# Mutating a nanobody against the chemotaxis phosphatase CheX

The target was the chemotaxis phosphatase CheX from Anaerosporobacter.

Target sequence: MNQLTLDVGELFINIYKEVTAYLSCVELKDVLPFEVEGDCISGRIETKPDAPYDLVLFCCMSQELAKQIVNDMSNGNVSSQEDIIIYIKEYINIASGRAVSTINNHIGKSARFCIPEVQNGKLDIGATDRYESYASVFFRSEYGEMILKVAYTINCCLKLTDRV

Starting nanobody, numbered sequentially along the chain: QVQLVESGGGLVQPGGSLRLSCVASGFTPEKSGENGVGWFRQAPGKEREGLSLISLSVSGSTSYSDSVKGRFTISRDNAKNTVYLQMNSLKPEDTAVYYCVAIRDTLPGTDFYWGQGTQVTVSS

Folding the sequences together gives this model.
């Protein structure tokens, strides 16, 4: 059986668009890279240490975009920043978990994520030299911006992501 | 040190064409991943706008903004370390300073290296 090439950047574009439209009324549009400004909420989700491959995703989104997604997910029942962080953890877990499930099915391995970390402001990404491949995705929406950065080492027939 | 030198700007009539060139030197990807060279522009009183990127990977994948898709074509000549932007069907709204930009994708961010820019003016 031939393994199909999987474009990791395109996978995360499609999954995040689809999940965001399912969980909220927000439409994400993938765009060319831009420089980040202003307040953000950042998240990190990473495969478990004993996973058969390594993948980490970083998500940075504008506060207003995060608030809108959470408002839609909660049917308007969120009022605190602490609750926004909890809902954004769930959002990242749903979208990134679905992406990893797709990768697992494609390569015949079974990785799972650790619980996401989410905070106001930028996350310290730490050492990045250990990953073989990168994908970056830039989104705009009516409510603000979102950037995904994916670093991974997967020993199979995955295509390197085109970043343009 | 990264150096990006643009050329090919100038005055052109509406409906006309120009080809911009960018000679890139000193820009070496530090690891496999996504690095690219492309074109941004800035019109008077407007924000910088990304137009097109071409990957430095073997695939040479290209991307375009909606505002120029179908009219502009990015290409690369590896032997000359040169990236081109073919601009067709030019409109007065395309009048701007055009920048060659090298982009290195990092975590947590994206490094942007800018050329000095070349003026394109679309006017009768």
């Amino acid at each position: 059986m031939n393994q199909l090439t999987l474009d990791v950047g395109e996978l995360f574009i499609n999954i995040y668009k689809e999940v965001t439209a399912y969980l909220s009324c927000v439409e994400l549009k993938d765009v060319l890279p831009f420089e980040v400004e202003g307040d953000c909420i950042s998240g990190r989700i990473e495969t478990k240490p004993d996973a058969p491959y390594d993948l980490v995703l970083f998500c940075c989104m504008s506060q207003e975009l995060a608030k809108q997604i959470v408002n839609d997910m909660s049917n308007g029942n969120v009022s605190s920043q602490e609750d926004i962080i909890i809902y954004i953890k769930e959002y990242i877990n749903i979208a990134s978990g679905r992406a990893v499930s797709t990768i697992n099915n494609h390569i015949g391995k079974s990785a799972r994520f650790c619980i996401p970390e989410v905070q106001n402001g930028k996350l310290d990404i730490g050492a990045t030299d250990r990953y073989e491949s990168y994908a970056s995705v830039f989104f705009r929406s009516e409510y603000g911006e979102m950037i995904l950065k994916v670093a991974y080492t997967i020993n199979c027939c995955l295509k390197l992501t085109d970043r343009v | 040190q990264v150096q990006l030198v643009e050329s090919g700007g100038g005055l052109v009539q509406p409906g006309g064409s120009l080809r911009l060139s960018c000679v890139a030197s000193g820009f070496t990807p530090e690891k496999s991943g996504e690095n690219g060279v492309g074109w941004f522009r800035q019109a008077p009183g407007k924000e910088r706008e990304g137009l097109s990127l071409i990957s430095l990977s073997v695939s040479g994948s290209t991307s375009y903004s909606d505002s120029v898709k179908g009219r502009f074509t990015i290409s690369r000549d590896n032997a000359k370390n040169t990236v081109y932007l073919q601009m067709n069907s030019l409109k007065p709204e395309d009048t701007a300073v055009y920048y060659c930009v090298a982009i290195r994708d990092t975590l947590p961010g994206t490094d942007f290296y800018w050329g000095q820019g070349t003026q394109v003016t679309v006017s009768s």

All structures and binding changes described here were computed, not measured.

## 1. G33W

G33W, when placed in the starting design, shifted predicted binding unfavorably. The original CDR1 glycine only grazed target Y134, and with tryptophan there the nanobody could not be placed reliably on CheX. The site may have lacked room for a large ring, or the loop may have needed glycine's flexibility. The starting design was kept.

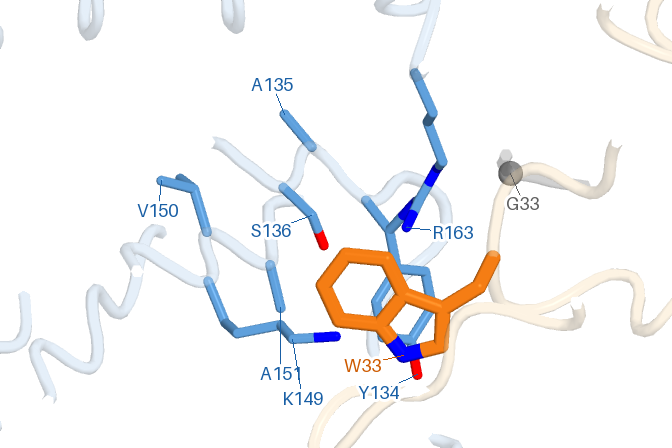
G33W laid onto the earlier pose near target Y134, S136 and K149, with the old residue gray, the new one orange and target residues blue. The close-ups each come from a single predicted structure, whose polar contacts are dashed; the discussion ignores those that don't recur across predictions.

## 2. K31R

As a result of K31R, predicted affinity rose. Neither lysine nor arginine at this CDR1 position held a steady contact with CheX, and binder L53 lost its packing against target L32 and V164, so the contacts did not explain the gain. This candidate became the best design so far.

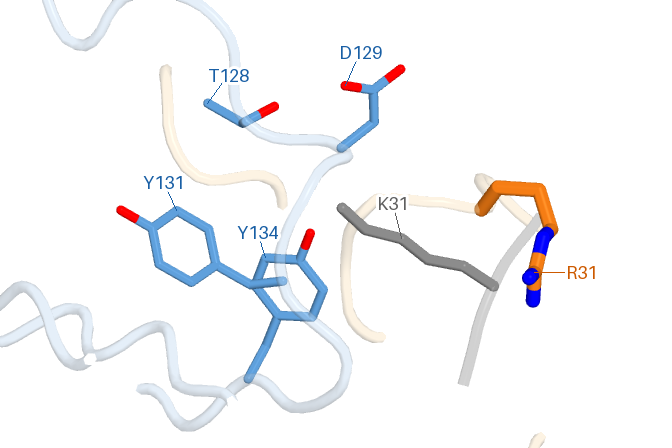
K31R with target T128, D129, Y131 and Y134.

## 3. S32L

Carrying S32L, the nanobody was predicted to attach far less firmly. In the K31R design, this CDR1 serine rested against target D129. Leucine may have been a poor neighbor for that charged residue, but the candidate gave no dependable structure in which to check. Serine was retained.

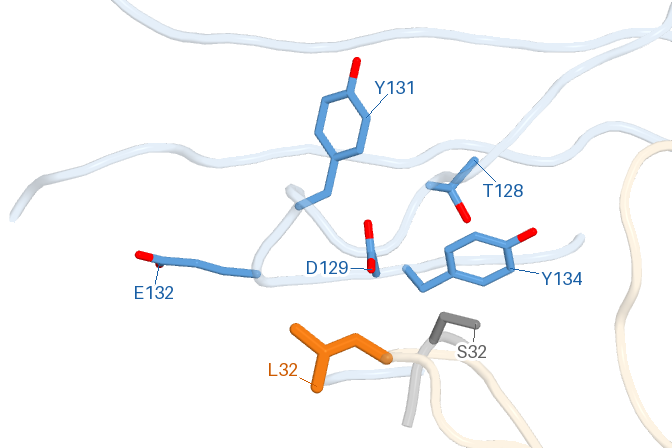
S32L with target T128, D129, Y131, E132 and Y134.

## 4. S32F

The S32F candidate showed a large loss of predicted affinity. An aromatic ring replaced the small hydroxyl side chain beside target D129, and the binding arrangement became uncertain. As the loop sat in this design, it seemed to accommodate greasy bulk poorly. Only K31R went forward.

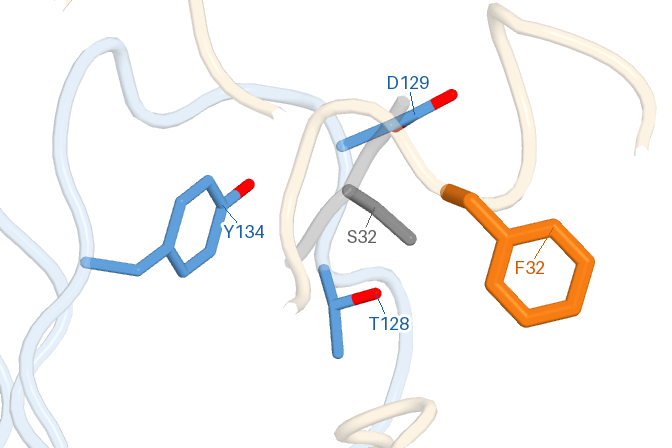
S32F laid onto the earlier pose, with target T128, D129 and Y134.

## 5. P108R

P108R, added to the best design so far, shifted predicted binding favorably. The CDR3 proline had only brushed target I125 and T128. Arginine packed against both and hydrogen-bonded to the backbone of target G126, so its long stem and polar tip probably suited this loop.

The whole nanobody also shifted. Binder S32 now met target Y134 and binder L53 regained target L32, while the backbone of binder G109 lost its hydrogen bond to target K149. K31R/P108R became the best design so far.

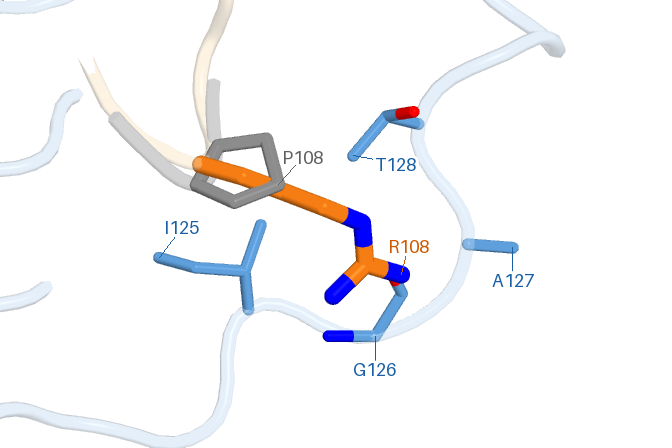
P108R with target I125, G126, A127 and T128.

## 6. D105N

With D105N, predicted affinity was essentially neither gained nor lost. The CDR3 aspartate had a hydrogen bond to target S136 and a salt bridge to target K149, whereas neutral asparagine simply lay against S136. Gains elsewhere may have compensated: binder L107 reached target Y131, and binder G109 recovered its backbone bond to K149. The mutation was not kept.

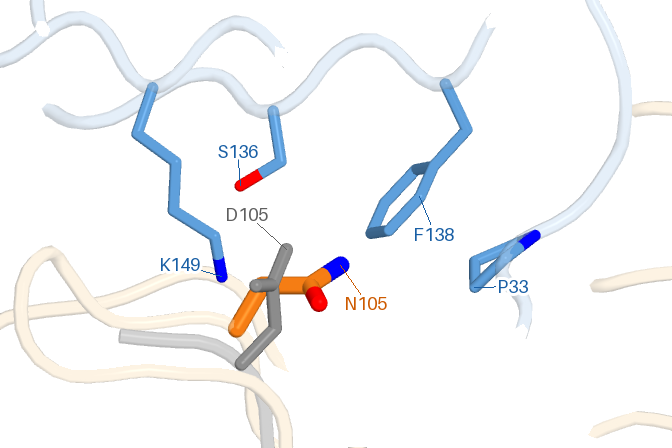
D105N with target P33, S136, F138 and K149.

## 7. I103Y

With I103Y, the nanobody was expected to hold CheX much less firmly. Both side chains at this CDR3 position touched target P33, but the surroundings changed. Binder E34 and D105 gained hydrogen bonds to target S136 and Y134 respectively, while binder S32 left Y134 and binder R108 left target T128. The larger ring may have disturbed the fit more than the new bonds could repay. Isoleucine stayed.

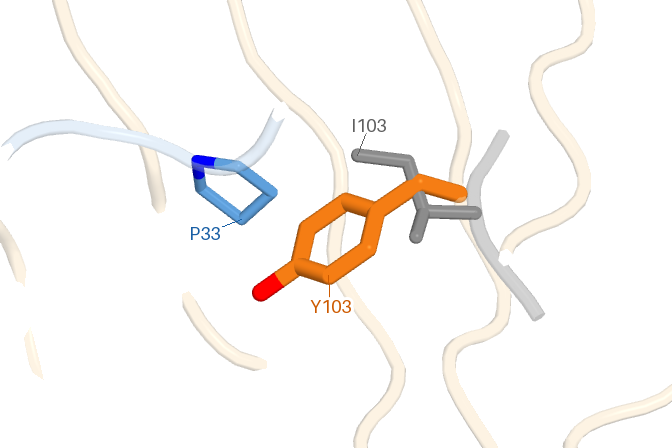
I103Y with target P33.

## 8. L107F

The L107F candidate brought a steep drop in predicted affinity. This CDR3 leucine nestled among target F58, I125, T128, Y134, K149 and A151. Phenylalanine is also hydrophobic, but its broad, rigid ring probably did not fit that hollow, and no reliable complex emerged. Leucine was kept.

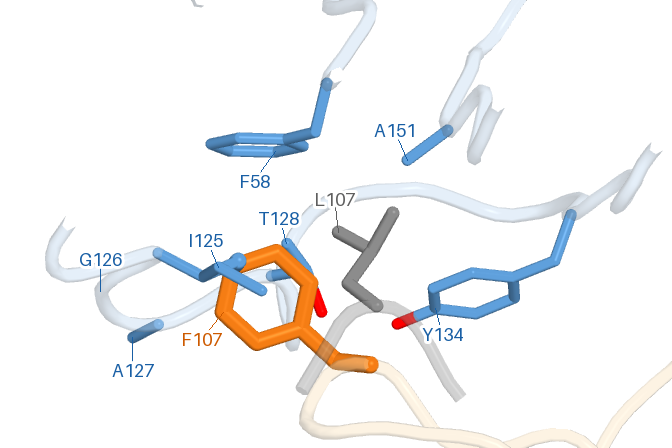
L107F with target F58, I125, T128, Y134 and A151.

## 9. G109I

Placing G109I in the best design so far moved predicted binding unfavorably. Glycine and isoleucine alike made only glancing contact with target K149, and binder S57, S59 and S61 gained hydrogen bonds to target D162. These contacts did not account for the loss, although a branched residue may have strained CDR3. The mutation was dropped.

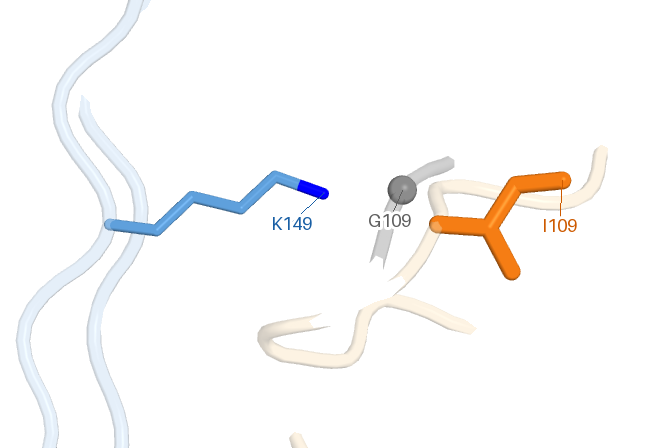
G109I with target K149.

## 10. F112V

As a result of F112V, much predicted affinity was lost. The CDR3 phenylalanine lay across target P33, F34 and E35. Valine kept the latter two and added a backbone hydrogen bond to E35, but no longer reached P33.

Binder D105, T106 and G109 gained contacts on the target strands, while binder S32, L53 and R108 each lost some packing. The ring's reach seemed to help seat the whole nanobody, and it was retained.

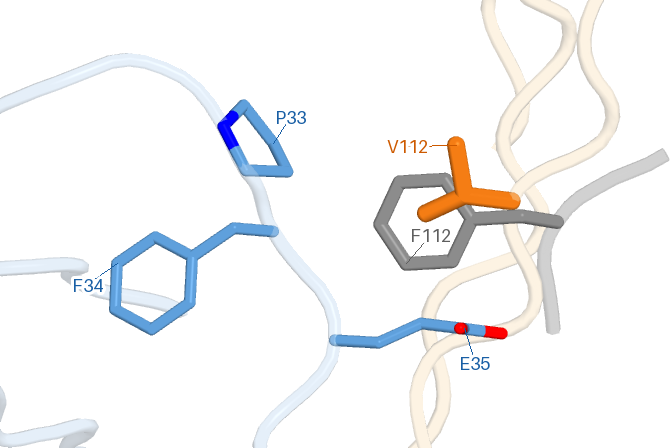
F112V with target P33, F34 and E35.

## 11. D105G

Carrying D105G, the nanobody was predicted to attach far more weakly. Glycine removed the side chain that bonded to target S136 and K149, and the complex could not be modelled with confidence. Since asparagine had been tolerated, lost charge alone was an unlikely cause. An emptied site or a looser loop was more plausible. Aspartate stayed.

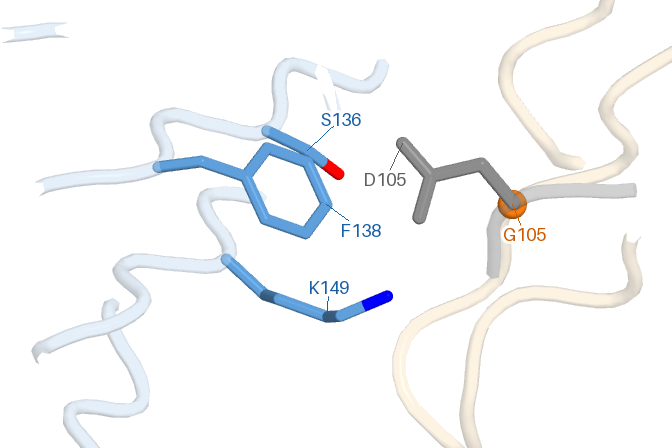
D105G with target S136, F138 and K149.

## 12. L53R

The L53R candidate gave a large predicted affinity loss. The CDR2 leucine had leaned on target L32 and P33, a nonpolar patch likely to offer little to a charged group. With arginine, the nanobody found no well-defined placement, and the mutation was discarded.

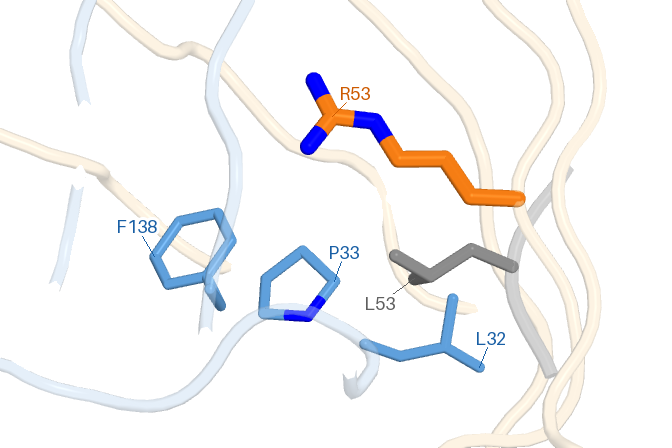
L53R with target L32, P33 and F138.

## 13. L107G

L107G, introduced into the best design so far, shifted predicted binding sharply for the worse. It removed the side chain that sat among target F58, I125, Y134 and their neighbors, and left the docking uncertain. Together with L107F, this suggested a hollow that needed filling but had limited room. Leucine remained.

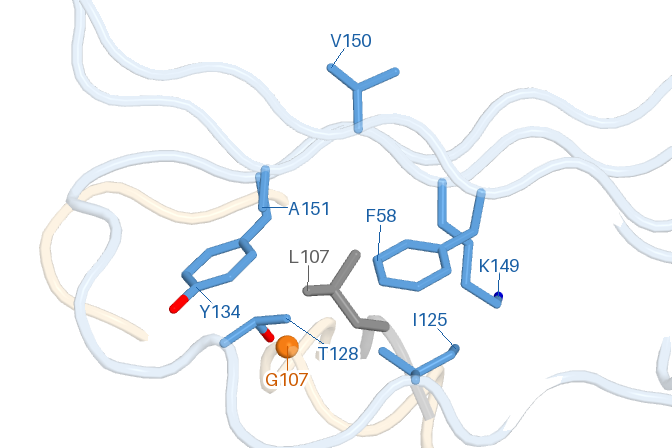
L107G with target F58, I125, T128, Y134, K149 and A151.

## 14. D105W

Following D105W, computed affinity fell steeply. Tryptophan replaced the compact partner of target S136 and K149, and no trustworthy structure resulted. Taken with the glycine and asparagine candidates, this pointed to a need for a polar side chain of about aspartate's size. The mutation was not carried forward.

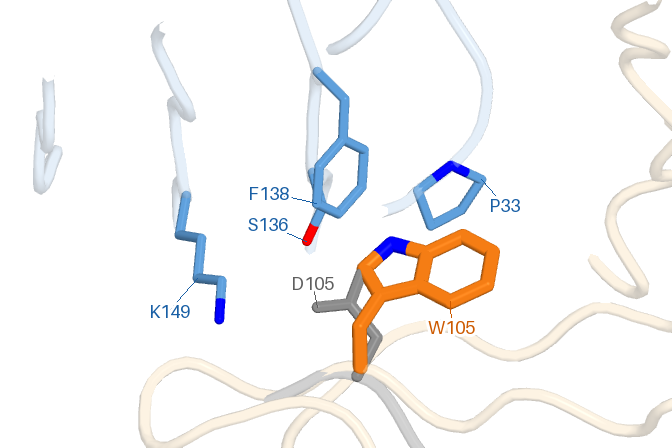
D105W with target P33, S136, F138 and K149.

## 15. L53Y

Bearing L53Y, the nanobody was expected to attach less firmly. Where leucine had packed against target L32 and P33, tyrosine only skimmed L32, and binder R108 lost its contact with target T128. The ring cost less than arginine had, but a compact aliphatic side chain apparently fitted better than either. K31R/P108R remained the best design so far.

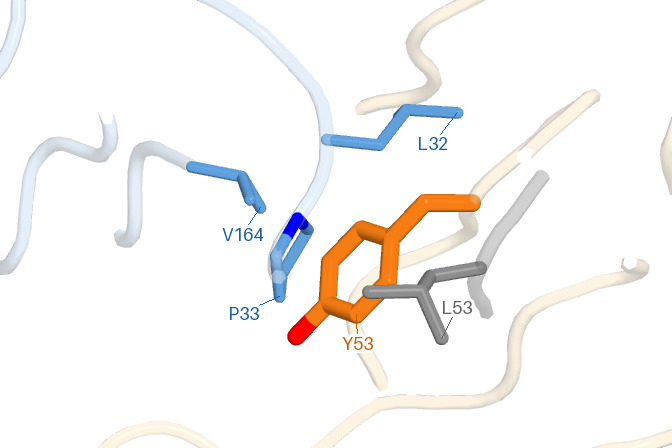
L53Y with target L32, P33 and V164.

## 16. S32L

S32L, now made in K31R/P108R, produced a large gain in predicted affinity. Serine had touched only target Y134, whereas leucine settled among target T128, Y131, E132, S133, Y134 and A151. Next to it, binder R31 gained hydrogen bonds to target T128 and to the backbones of T128 and Y131. These gains apparently outweighed the contacts lost between binder L53 and target L32, binder L107 and target T128, and binder R108 and target G126.

This sequence differed from candidate 3 only by P108R. The shift that accompanied that mutation probably brought position 32 to a site where leucine could fit, which illustrates how a mutation's value can depend on its background. K31R/S32L/P108R became the best design so far.

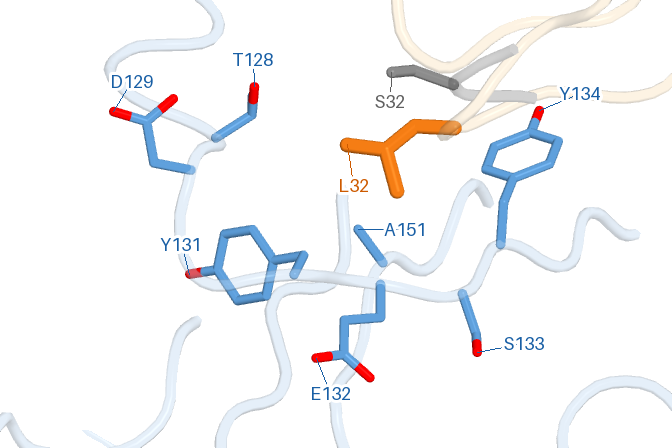
S32L with target T128, Y131, E132, S133, Y134 and A151.

## 17. L107I

L107I, when placed in the best design so far, left predicted binding about where it was. Isoleucine kept the contacts with target F58, I125, Y134 and K149 and lost the one with A151. Matching leucine's volume and hydrophobicity appeared to be enough. With no clear gain, leucine was kept.

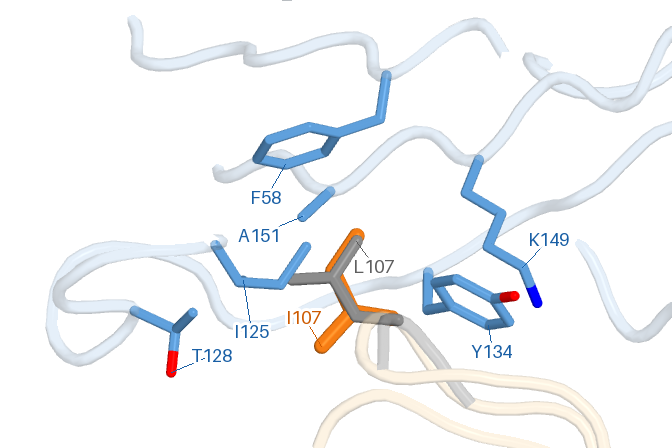
L107I with target F58, I125, Y134, K149 and A151.

## What the predictions favor against CheX

The best design overall was K31R/S32L/P108R, which had a confidently modelled interface and was predicted to bind far better than the start.

Final sequence: QVQLVESGGGLVQPGGSLRLSCVASGFTPERLGENGVGWFRQAPGKEREGLSLISLSVSGSTSYSDSVKGRFTISRDNAKNTVYLQMNSLKPEDTAVYYCVAIRDTLRGTDFYWGQGTQVTVSS

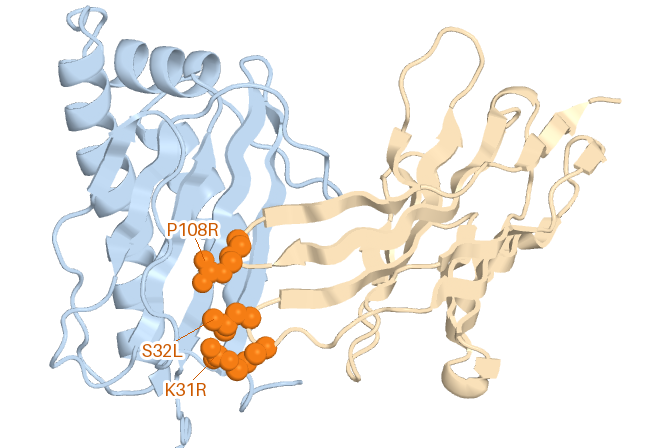
The final complex, with CheX pale blue, the nanobody pale orange and the side chains that differ from the start as orange spheres.

The predictions favored medium-sized aliphatic side chains around target Y134. Binder position 107 took leucine or isoleucine, while phenylalanine and glycine were very costly. Leucine at binder position 32 helped greatly, but only with R108 present, even though that arginine held no steady contact in the final model. Binder R31 bordered this packing with hydrogen bonds to target T128 and Y131.

Near target S136 and K149, the predictions favored a compact polar residue, aspartate or asparagine, at binder position 105. Binder T106 and T110 also hydrogen-bonded to K149, though neither was varied. The target loop around P33 was best covered by binder L53, I103 and the ring of F112.

The changes to avoid, by these predictions, were arginine or tyrosine at binder position 53, tyrosine at 103, glycine or tryptophan at 105, a short side chain such as valine at 112, and bulky replacements for G33 and G109.